Researcher: The target is proteasome subunit beta 1 from Thermococcus onnurineus, and the binder is a nanobody, numbered sequentially rather than by an antibody scheme.

Target sequence: TTTVGIVCKDGVVLAADRRASLGNMVLSKEVTKVFQIDDHLALAGAGSVGDILSLVRLLRAEVKLYRAKVGREISVKALATLTSNILHGSRFMPYFGWFLIAGYDEKPALYSLDMAGGVTEDKFTAAGSGMELAFAVLEDGYKDDINVEEGVKLALKAIKIATRRDVFTGDGITLVTVTEEGYRELNREEIEALLK

Starting nanobody: QVQLQESGGGLVQAGGSLRLSCAASGSDISVFAMGWYRQAPGKEREQVAGINLSGRTSYADSVKGRFTISRDNDTVYLQMNSLKPEDTAVYYCAALIVQVGDVLTARNYWGQGTQVTVSS

Structure prediction before any mutation:
């Protein structure tokens, strides 16, 4: 698995491959690893599919309940803090996963969470078995004034390169953007055009 | 007002069985993970077993194969088989609970504990 996140001046990009493996066997080639939490929030996960899916379902419900009871949208930082507290509080029974939380509240933001609930805010990051390969690409291509269009191309390149050398990364790319206009997933045709 | 209500402790002969239960309650809560800890006289509290929302479990090495944790909604159970005198302790229920208030919070809550005594 390789996940990447990139903060751009007008939004945030979140992308992942689509392969699930069991040992040395490809178990599935069409796994979704990037999830919409809400109109302005996305999560990407590497690790246990069951743990990731259960966390996603719970976070979706809690965000909607918060909006209904409080009357406003949860911030990206608050969602990252909540998730950090869940992971930290569950160390006796760990969720096996590394998570990226991305979104757009008053500005684009990206947080990386480890299994112990450690959280960092980053301009760009990667997670999963292919993360070192993705980091090399992101370090080379990232600039402070990068826009979403450029960020999409950089994220696609990072996952494409990781696919070439990481046996657990592959079988296509899921890519989403979160901007002031909300959450959008690029379709296959858009991704293929950008990879040409 | 999050509450954890434990039951099922007591006195049992070595080789016997007990089943502990613990139910979490409160308004607007979501229970992410539940587990059991124990504290024997003169010793530090130790983790016994845990279960997360996806159903994955963990156990202390000293109880593997003898204890089984399970969960039904917001109630957690600990089936304790082949009990030994070394299992004598106060057993505490723990839960990681998300609650909606002015902010979203996630906190660990503890039960009051239930005594388990295994006679030789």
């Amino acid at each position: 698995t390789t996940t990447v996140g990139i903060v751009c001046k007008d939004g945030v990009v979140l992308a992942a491959d689509r392969r699930a493996s069991l040992g040395n066997m490809v178990l599935s080639k069409e796994v979704t690893k990037v999830f919409q939490i809400d109109d302005h929030l996305a999560l990407a996960g590497a690790g246990s599919v069951g743990d990731i899916l259960s966390l996603v379902r719970l976070l979706r419900a809690e965000v909607k309940l918060y909006r209904a009871k409080v009357g406003r949208e949860i911030s990206v930082k608050a969602l990252a803090t909540l998730t950090s507290n869940i992971l930290h509080g569950s160390r006796f029974m760990p969720y096996f996963g590394w998570f990226l939380i991305a979104g757009y509240d008053e500005k684009p933001a990206l947080y990386s969470l480890d299994m112990a609930g450690g959280v960092t805010e980053d301009k760009f990051t990667a997670a999963g078995s292919g993360m070192e390969l993705a980091f090399a690409v992101l370090e080379d291509g990232y600039k402070d004034d990068i826009n979403v269009e450029e960020g999409v191309k950089l994220a696609l390149k990072a996952i494409k390169i990781a696919t070439r050398r990481d046996v657990f990364t592959g079988d296509g790319i899921t890519l989403v953007t979160v901007t002031e206009e909300g959450y959008r997933e690029l379709n296959r045709e858009e991704i293929e055009a950008l990879l040409k | 007002q999050v509450q954890l209500q434990e039951s099922g402790g007591g006195l049992v002969q070595a080789g016997g069985s007990l089943r502990l239960s613990c139910a979490a309650s409160g308004s607007d809560i979501s229970v992410f993970a539940m587990g059991w800890y124990r504290q024997a006289p003169g010793k530090e509290r130790e983790q016994v077993a845990g279960i997360n929302l996806s159903g994955r479990t963990s156990y202390a090495d000293s109880v593997k194969g003898r204890f089984t944790i399970s969960r039904d909604n917001d109630t957690v159970y600990l089936q304790m088989n082949s009990l030994k005198p070394e299992d004598t302790a106060v057993y505490y229920c723990a839960a990681l609970i998300v609650q909606v208030g002015d902010v979203l919070t996630a906190r660990n809550y503890w039960g009051q504990g239930t005594q388990v005594t295994v006679s030789s």

How does it sit?

Modeller: All structures and binding effects here are predictions, plausible estimates rather than measurements. CDR3 lies along target helices bearing Leu65, Tyr66, Leu82 and Ile86. CDR2 meets target Asp51 and the loop from Phe92 to Phe96, while CDR1 reaches target Leu58, Glu62 and Lys69. The framework touches target Phe92.

Researcher: What does the nanobody substitution Val98→Leu do? This CDR3 valine rests against target Glu62, Leu82 and Ile86.

Modeller: The mutant comes out behind in the prediction, with no reliable placement. The longer side chain may crowd a snug site.

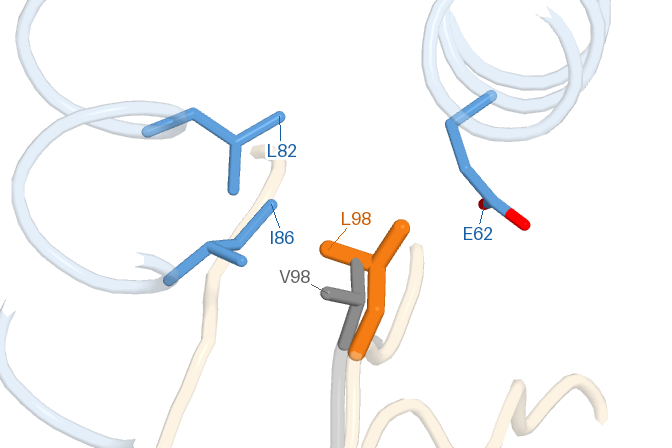
Val98→Leu beside target Glu62, Leu82 and Ile86, with the old side chain gray, the new one orange and target residues blue. Throughout, dashed lines are the polar contacts of just the one model drawn; a bond that most other predictions lack is treated as absent in the text.

Researcher: And Asn52→Arg, Asp102→Gly and Leu104→Gly together? Asn52 hydrogen-bonds to target Asp51, Asp102 grazes target Tyr66 and Val70, and Leu104 contacts target Glu62, Tyr66 and Leu82.

Modeller: The modelled interface deteriorates, and the pose becomes uncertain. Arginine's bulk or the loss of leucine's packing could be responsible.

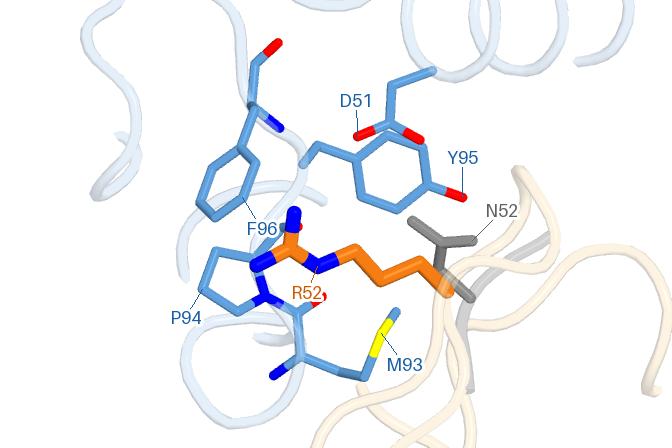
Asn52→Arg overlaid on the earlier pose, near target Asp51, Met93 and Tyr95.

Researcher: What about Leu104→Ile alone, at that same CDR3 contact?

Modeller: It is predicted to boost binding and becomes the best design so far. Isoleucine keeps target Tyr66 and Leu82 but leaves Glu62. Its branching may suit that hydrophobic patch, though the contacts don't explain the gain: nanobody Leu53 also loses a backbone hydrogen bond to target Tyr95, and Arg56 leaves target Phe96.

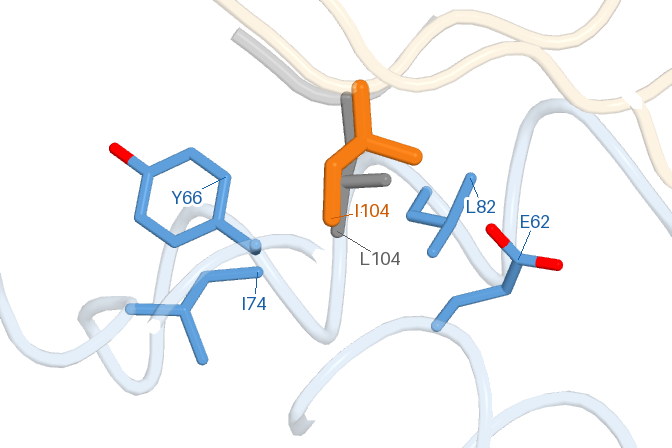
Leu104→Ile among target Glu62, Tyr66 and Leu82.

Researcher: With Ile104 kept, what about Arg56→Ile in CDR2? Arginine forms a salt bridge with target Asp51, touches Met93 and hydrogen-bonds to the Pro94 backbone.

Modeller: This falls behind the best design so far in the prediction, without a dependable pose. Isoleucine can supply neither polar bond, which probably matters.

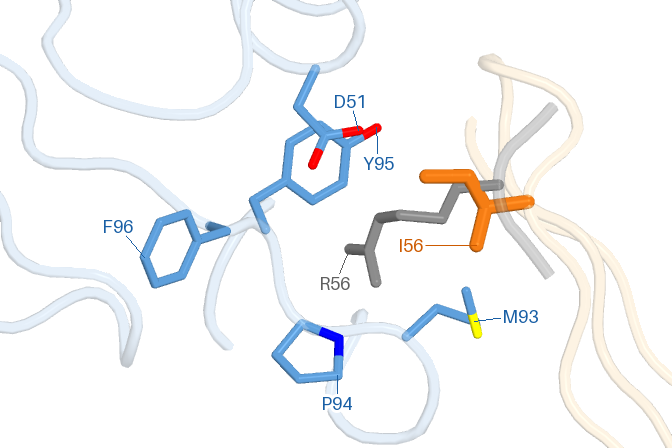
Arg56→Ile near target Asp51, Met93 and Pro94.

Researcher: Consider Ser54→Tyr, Val100→Ala and Asp102→Trp. The nanobody's Ser54 touches target Gly50 and hydrogen-bonds to Asp51. Val100 lies against target Leu65, Tyr66 and Lys69, and Asp102 skims target Val70.

Modeller: The modelled interface deteriorates sharply, leaving no credible pose. Tyrosine may not fit and alanine offers less packing, but their effects can't be separated from tryptophan's.

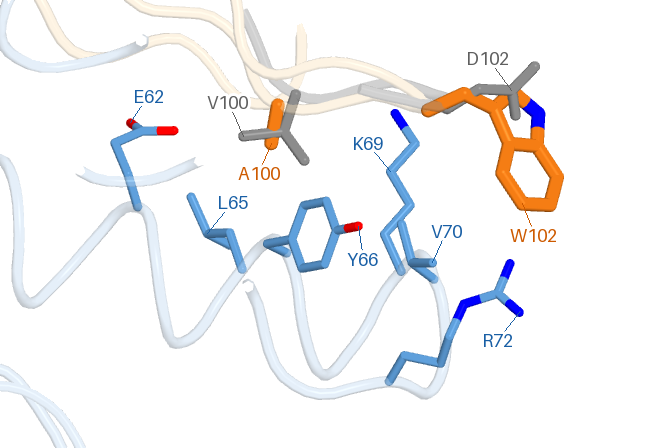
Val100→Ala and Asp102→Trp near target Leu65, Tyr66, Lys69 and Val70.

Researcher: How does Arg56→Lys fare, at the salt bridge to target Asp51?

Modeller: It comes out far behind, with no settled placement predicted. Charge alone seems insufficient; arginine's broad guanidinium group may be what reaches both target Asp51 and the Pro94 backbone.

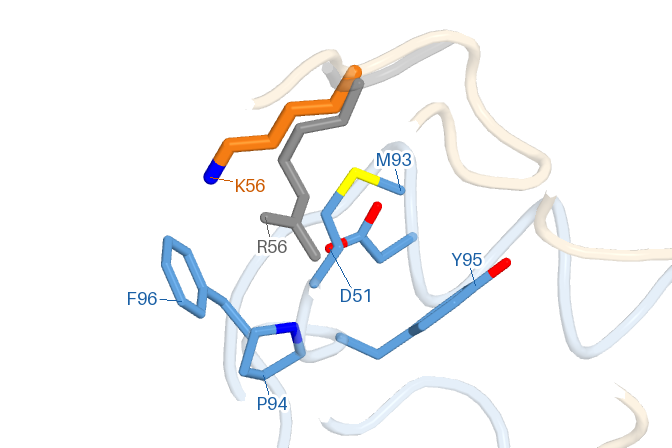
Arg56→Lys overlaid on the earlier pose, near target Asp51 and Pro94.

Researcher: And Leu53→Thr? This CDR2 leucine leans on the target's Ser54 and Leu58.

Modeller: It is predicted to diminish binding greatly, and the pose is unresolved. A polar side chain branching close to the backbone may sit poorly beside target Leu58.

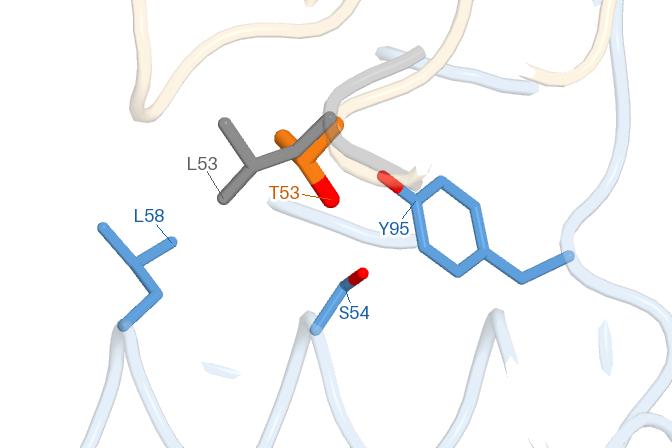
Leu53→Thr overlaid on the earlier pose, beside target Ser54, Leu58 and Tyr95.

Researcher: What of Asp28→Asn, Val100→Tyr and Val103→Leu? Asp28 in CDR1 forms a salt bridge with target Lys69, Val100 packs on that same helix, and Val103 has no steady contact.

Modeller: The prediction puts this mutant far behind and cannot place it reliably. Tyrosine might crowd the helix, but no substitution is isolated.

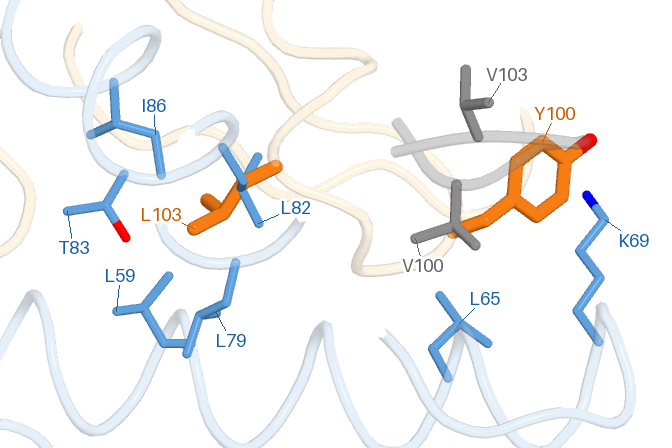
Val100→Tyr and Val103→Leu overlaid on the earlier pose, with target Leu65, Lys69 and Leu82.

Researcher: What about the nanobody's Ser54→Asp, where serine hydrogen-bonds to target Asp51?

Modeller: The modelled interface deteriorates badly, with no trustworthy pose. A carboxylate would likely repel target Asp51, and space beside Gly50 may be tight.

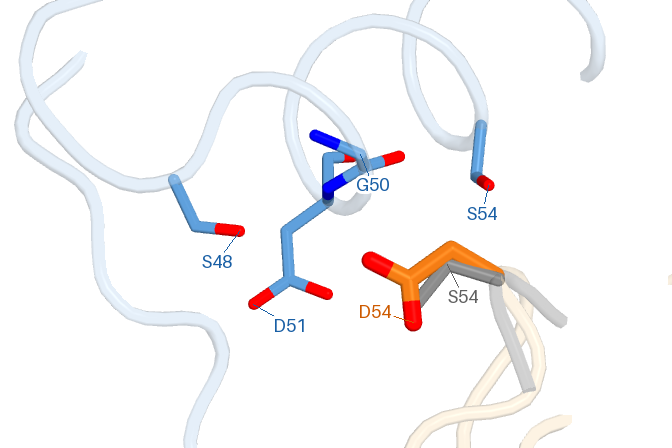
Ser54→Asp overlaid on the earlier pose, beside target Gly50 and Asp51.

Researcher: And Ile51→Leu in CDR2, which only brushes target Met93?

Modeller: Predicted binding diminishes greatly, and no firm pose emerges. So faint a contact doesn't explain that; isoleucine may support the loop from within.

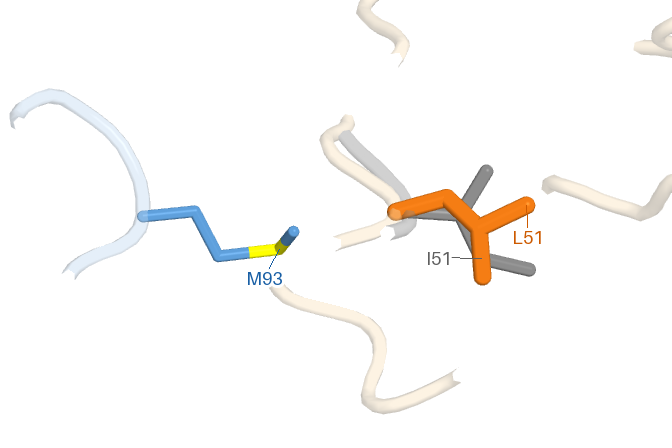
Ile51→Leu overlaid on the earlier pose, near target Met93.

Researcher: How about Asp28→Glu, Ser54→Asn and Thr105→Trp? The old residues pair with target Lys69, bond to target Asp51 and graze target Leu82, respectively.

Modeller: They come out far behind in the prediction, with the placement in doubt. Asparagine may be too large beside target Gly50, though either companion could contribute.

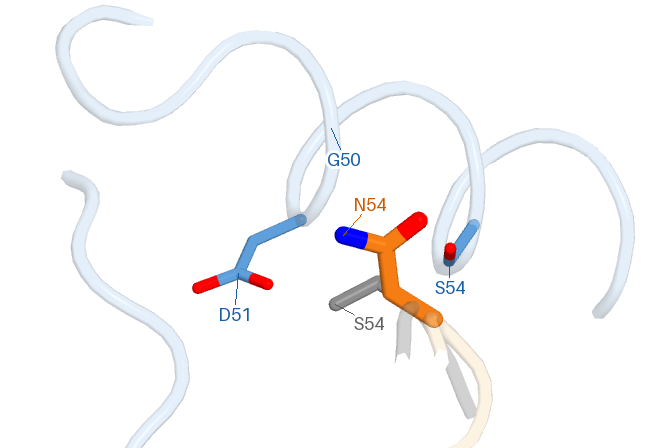
Ser54→Asn beside target Gly50, Asp51 and Ser54.

Researcher: And Arg56→Gly, Asp102→Arg and Ile104→Leu? Arg56 bridges target Asp51 and Pro94, Asp102 skims target Val70, and Ile104 contacts target Tyr66 and Leu82.

Modeller: The modelled interface deteriorates severely, with no convincing pose. Losing Arg56 is a likely cause, given the single substitutions there, and reverting Ile104 may add to it.

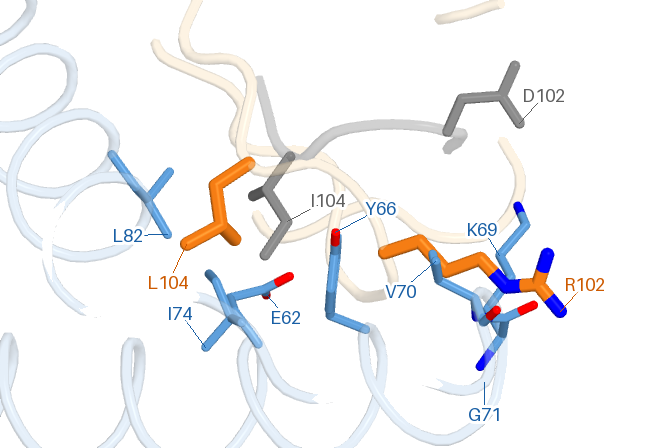
Ile104→Leu and Asp102→Arg overlaid on the earlier pose, near target Tyr66, Val70 and Leu82.

Researcher: What happens with Phe32→Ile, Arg56→Leu and Ser58→Asp? Phe32 in CDR1 contacts target Leu55, Leu58 and Ile86. The nanobody's Arg56 and Ser58 both touch target Met93.

Modeller: The mutant is predicted to diminish binding. Ile32 reaches only target Leu58. Leu56 and Asp58 still touch target Met93, but arginine's polar bonds vanish, and Asn52 loses target Asp51 and Tyr95. Both reduced packing and lost bonds probably count.

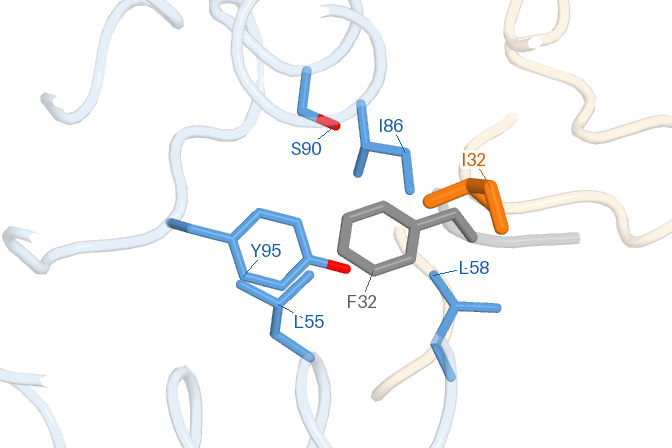
Phe32→Ile among target Leu55, Leu58 and Ile86.

Researcher: And Asp28→Phe, Leu53→Ala and Val103→Glu? Asp28 pairs with target Lys69, Leu53 rests on target Ser54 and Leu58, and Val103 lacks a lasting contact.

Modeller: The modelled interface improves greatly, making this the best design so far. Phe28 trades the salt bridge for packing against target Leu65 and Lys69, whose long hydrocarbon stem can suit a ring. Ala53 touches target Tyr95 and regains the backbone hydrogen bond, while Asn52 gains one to the target's Pro94 backbone. Glu103 makes no steady contact. Alanine may let CDR2 settle closer, but the credit belongs to the combination.

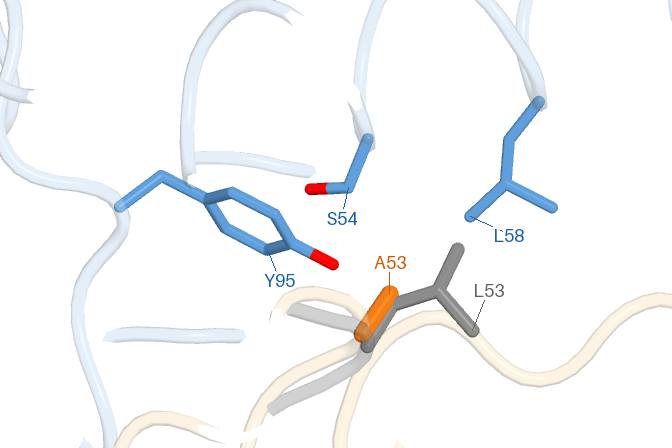
Leu53→Ala beside target Ser54, Leu58 and Tyr95.

Researcher: On that design, what about Asn52→Leu? Asparagine bonds to target Asp51 and Pro94 and touches Met93 and Tyr95.

Modeller: It comes out behind in the prediction. Leucine keeps only target Met93, and nanobody Phe32 and Ala53 lose their backbone bonds to target Tyr95. Gains elsewhere don't compensate, suggesting that asparagine's amide organizes this region.

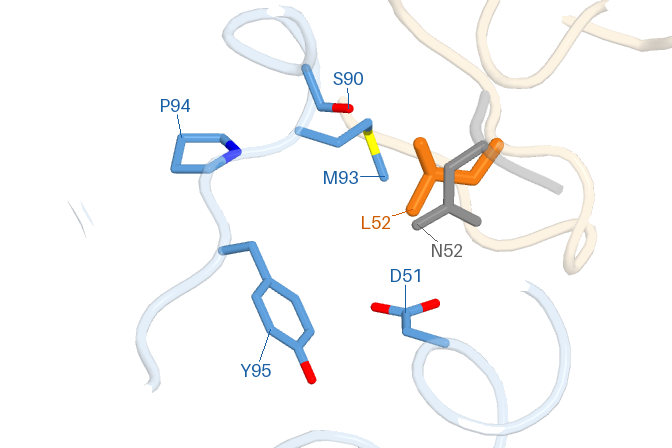
Asn52→Leu near target Asp51, Met93, Pro94 and Tyr95.

Researcher: And Ala53→Met, Ser54→Asn and Gly101→Phe? Ala53 bonds to target Tyr95, Ser54 to target Asp51, and Gly101 brushes target Lys69 and Val70.

Modeller: Predicted binding diminishes steeply, with no secure pose. Each substitution adds bulk, so crowding is plausible.

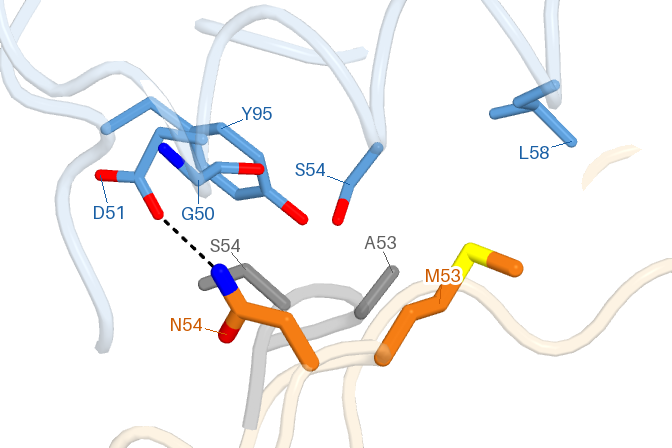
Ser54→Asn and Ala53→Met near target Gly50, Asp51, Leu58 and Tyr95.

Researcher: What about Ala53→Leu, Thr57→Ala and Ala106→Val? Ala53 meets target Tyr95, Thr57 grazes target Met93, and Ala106 contacts target Asn85 and Ile86.

Modeller: This mutant lands far behind in the prediction. Ala57 and Val106 keep their predecessors' contacts, while Leu53 returns to target Ser54 and Leu58. Hydrogen bonds from nanobody positions 32 and 53 to target Tyr95, and from Asn52 to target Pro94, disappear. That fits alanine seating CDR2 better, without proving it.

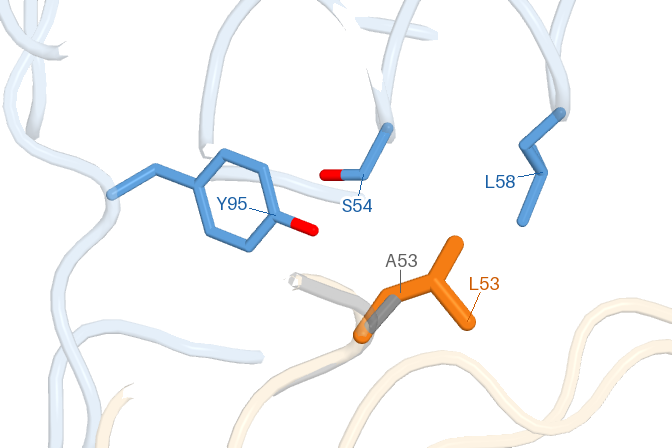
Ala53→Leu beside target Ser54, Leu58 and Tyr95.

Researcher: Which design is best overall?

Modeller: The one carrying Asp28→Phe, Leu53→Ala, Val103→Glu and Leu104→Ile. It comes out far ahead of the start in the prediction, with a moderately confident interface.

Final nanobody: QVQLQESGGGLVQAGGSLRLSCAASGSFISVFAMGWYRQAPGKEREQVAGINASGRTSYADSVKGRFTISRDNDTVYLQMNSLKPEDTAVYYCAALIVQVGDEITARNYWGQGTQVTVSS

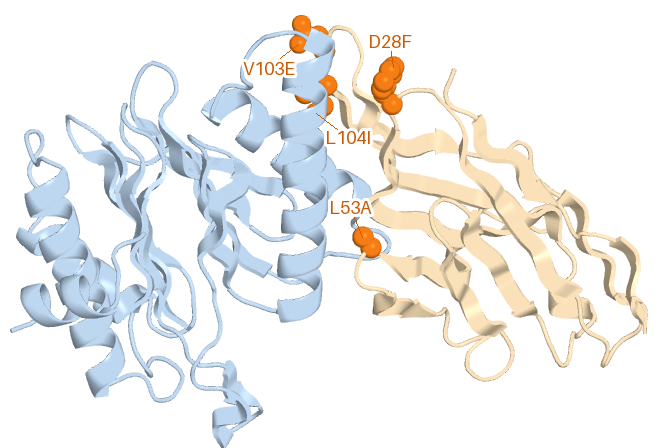
The final complex, target pale blue and nanobody pale orange, with side chains that differ from the start as orange spheres.

Researcher: What does this target want from a binder?

Modeller: Around target Asp51 and the Pro94–Tyr95 loop, the predictions favor precise polar contacts from nanobody Asn52, Ser54 and Arg56, supported by Ile51. Along the target helices, they favor fitted hydrophobic side chains: Val98 against Leu82 and Ile86, Ile104 against Tyr66 and Leu82, and, on evidence from combined substitutions, Phe32 and Val100. Nanobody Phe28 and Ala53 are favored together, alongside Glu103.

They disfavor acid at nanobody position 54, threonine at 53, leucine at 52 or 98, and probably extra bulk in CDR2. Even conservative swaps need care, since lysine for Arg56 and leucine for Ile51 are both predicted to diminish binding greatly.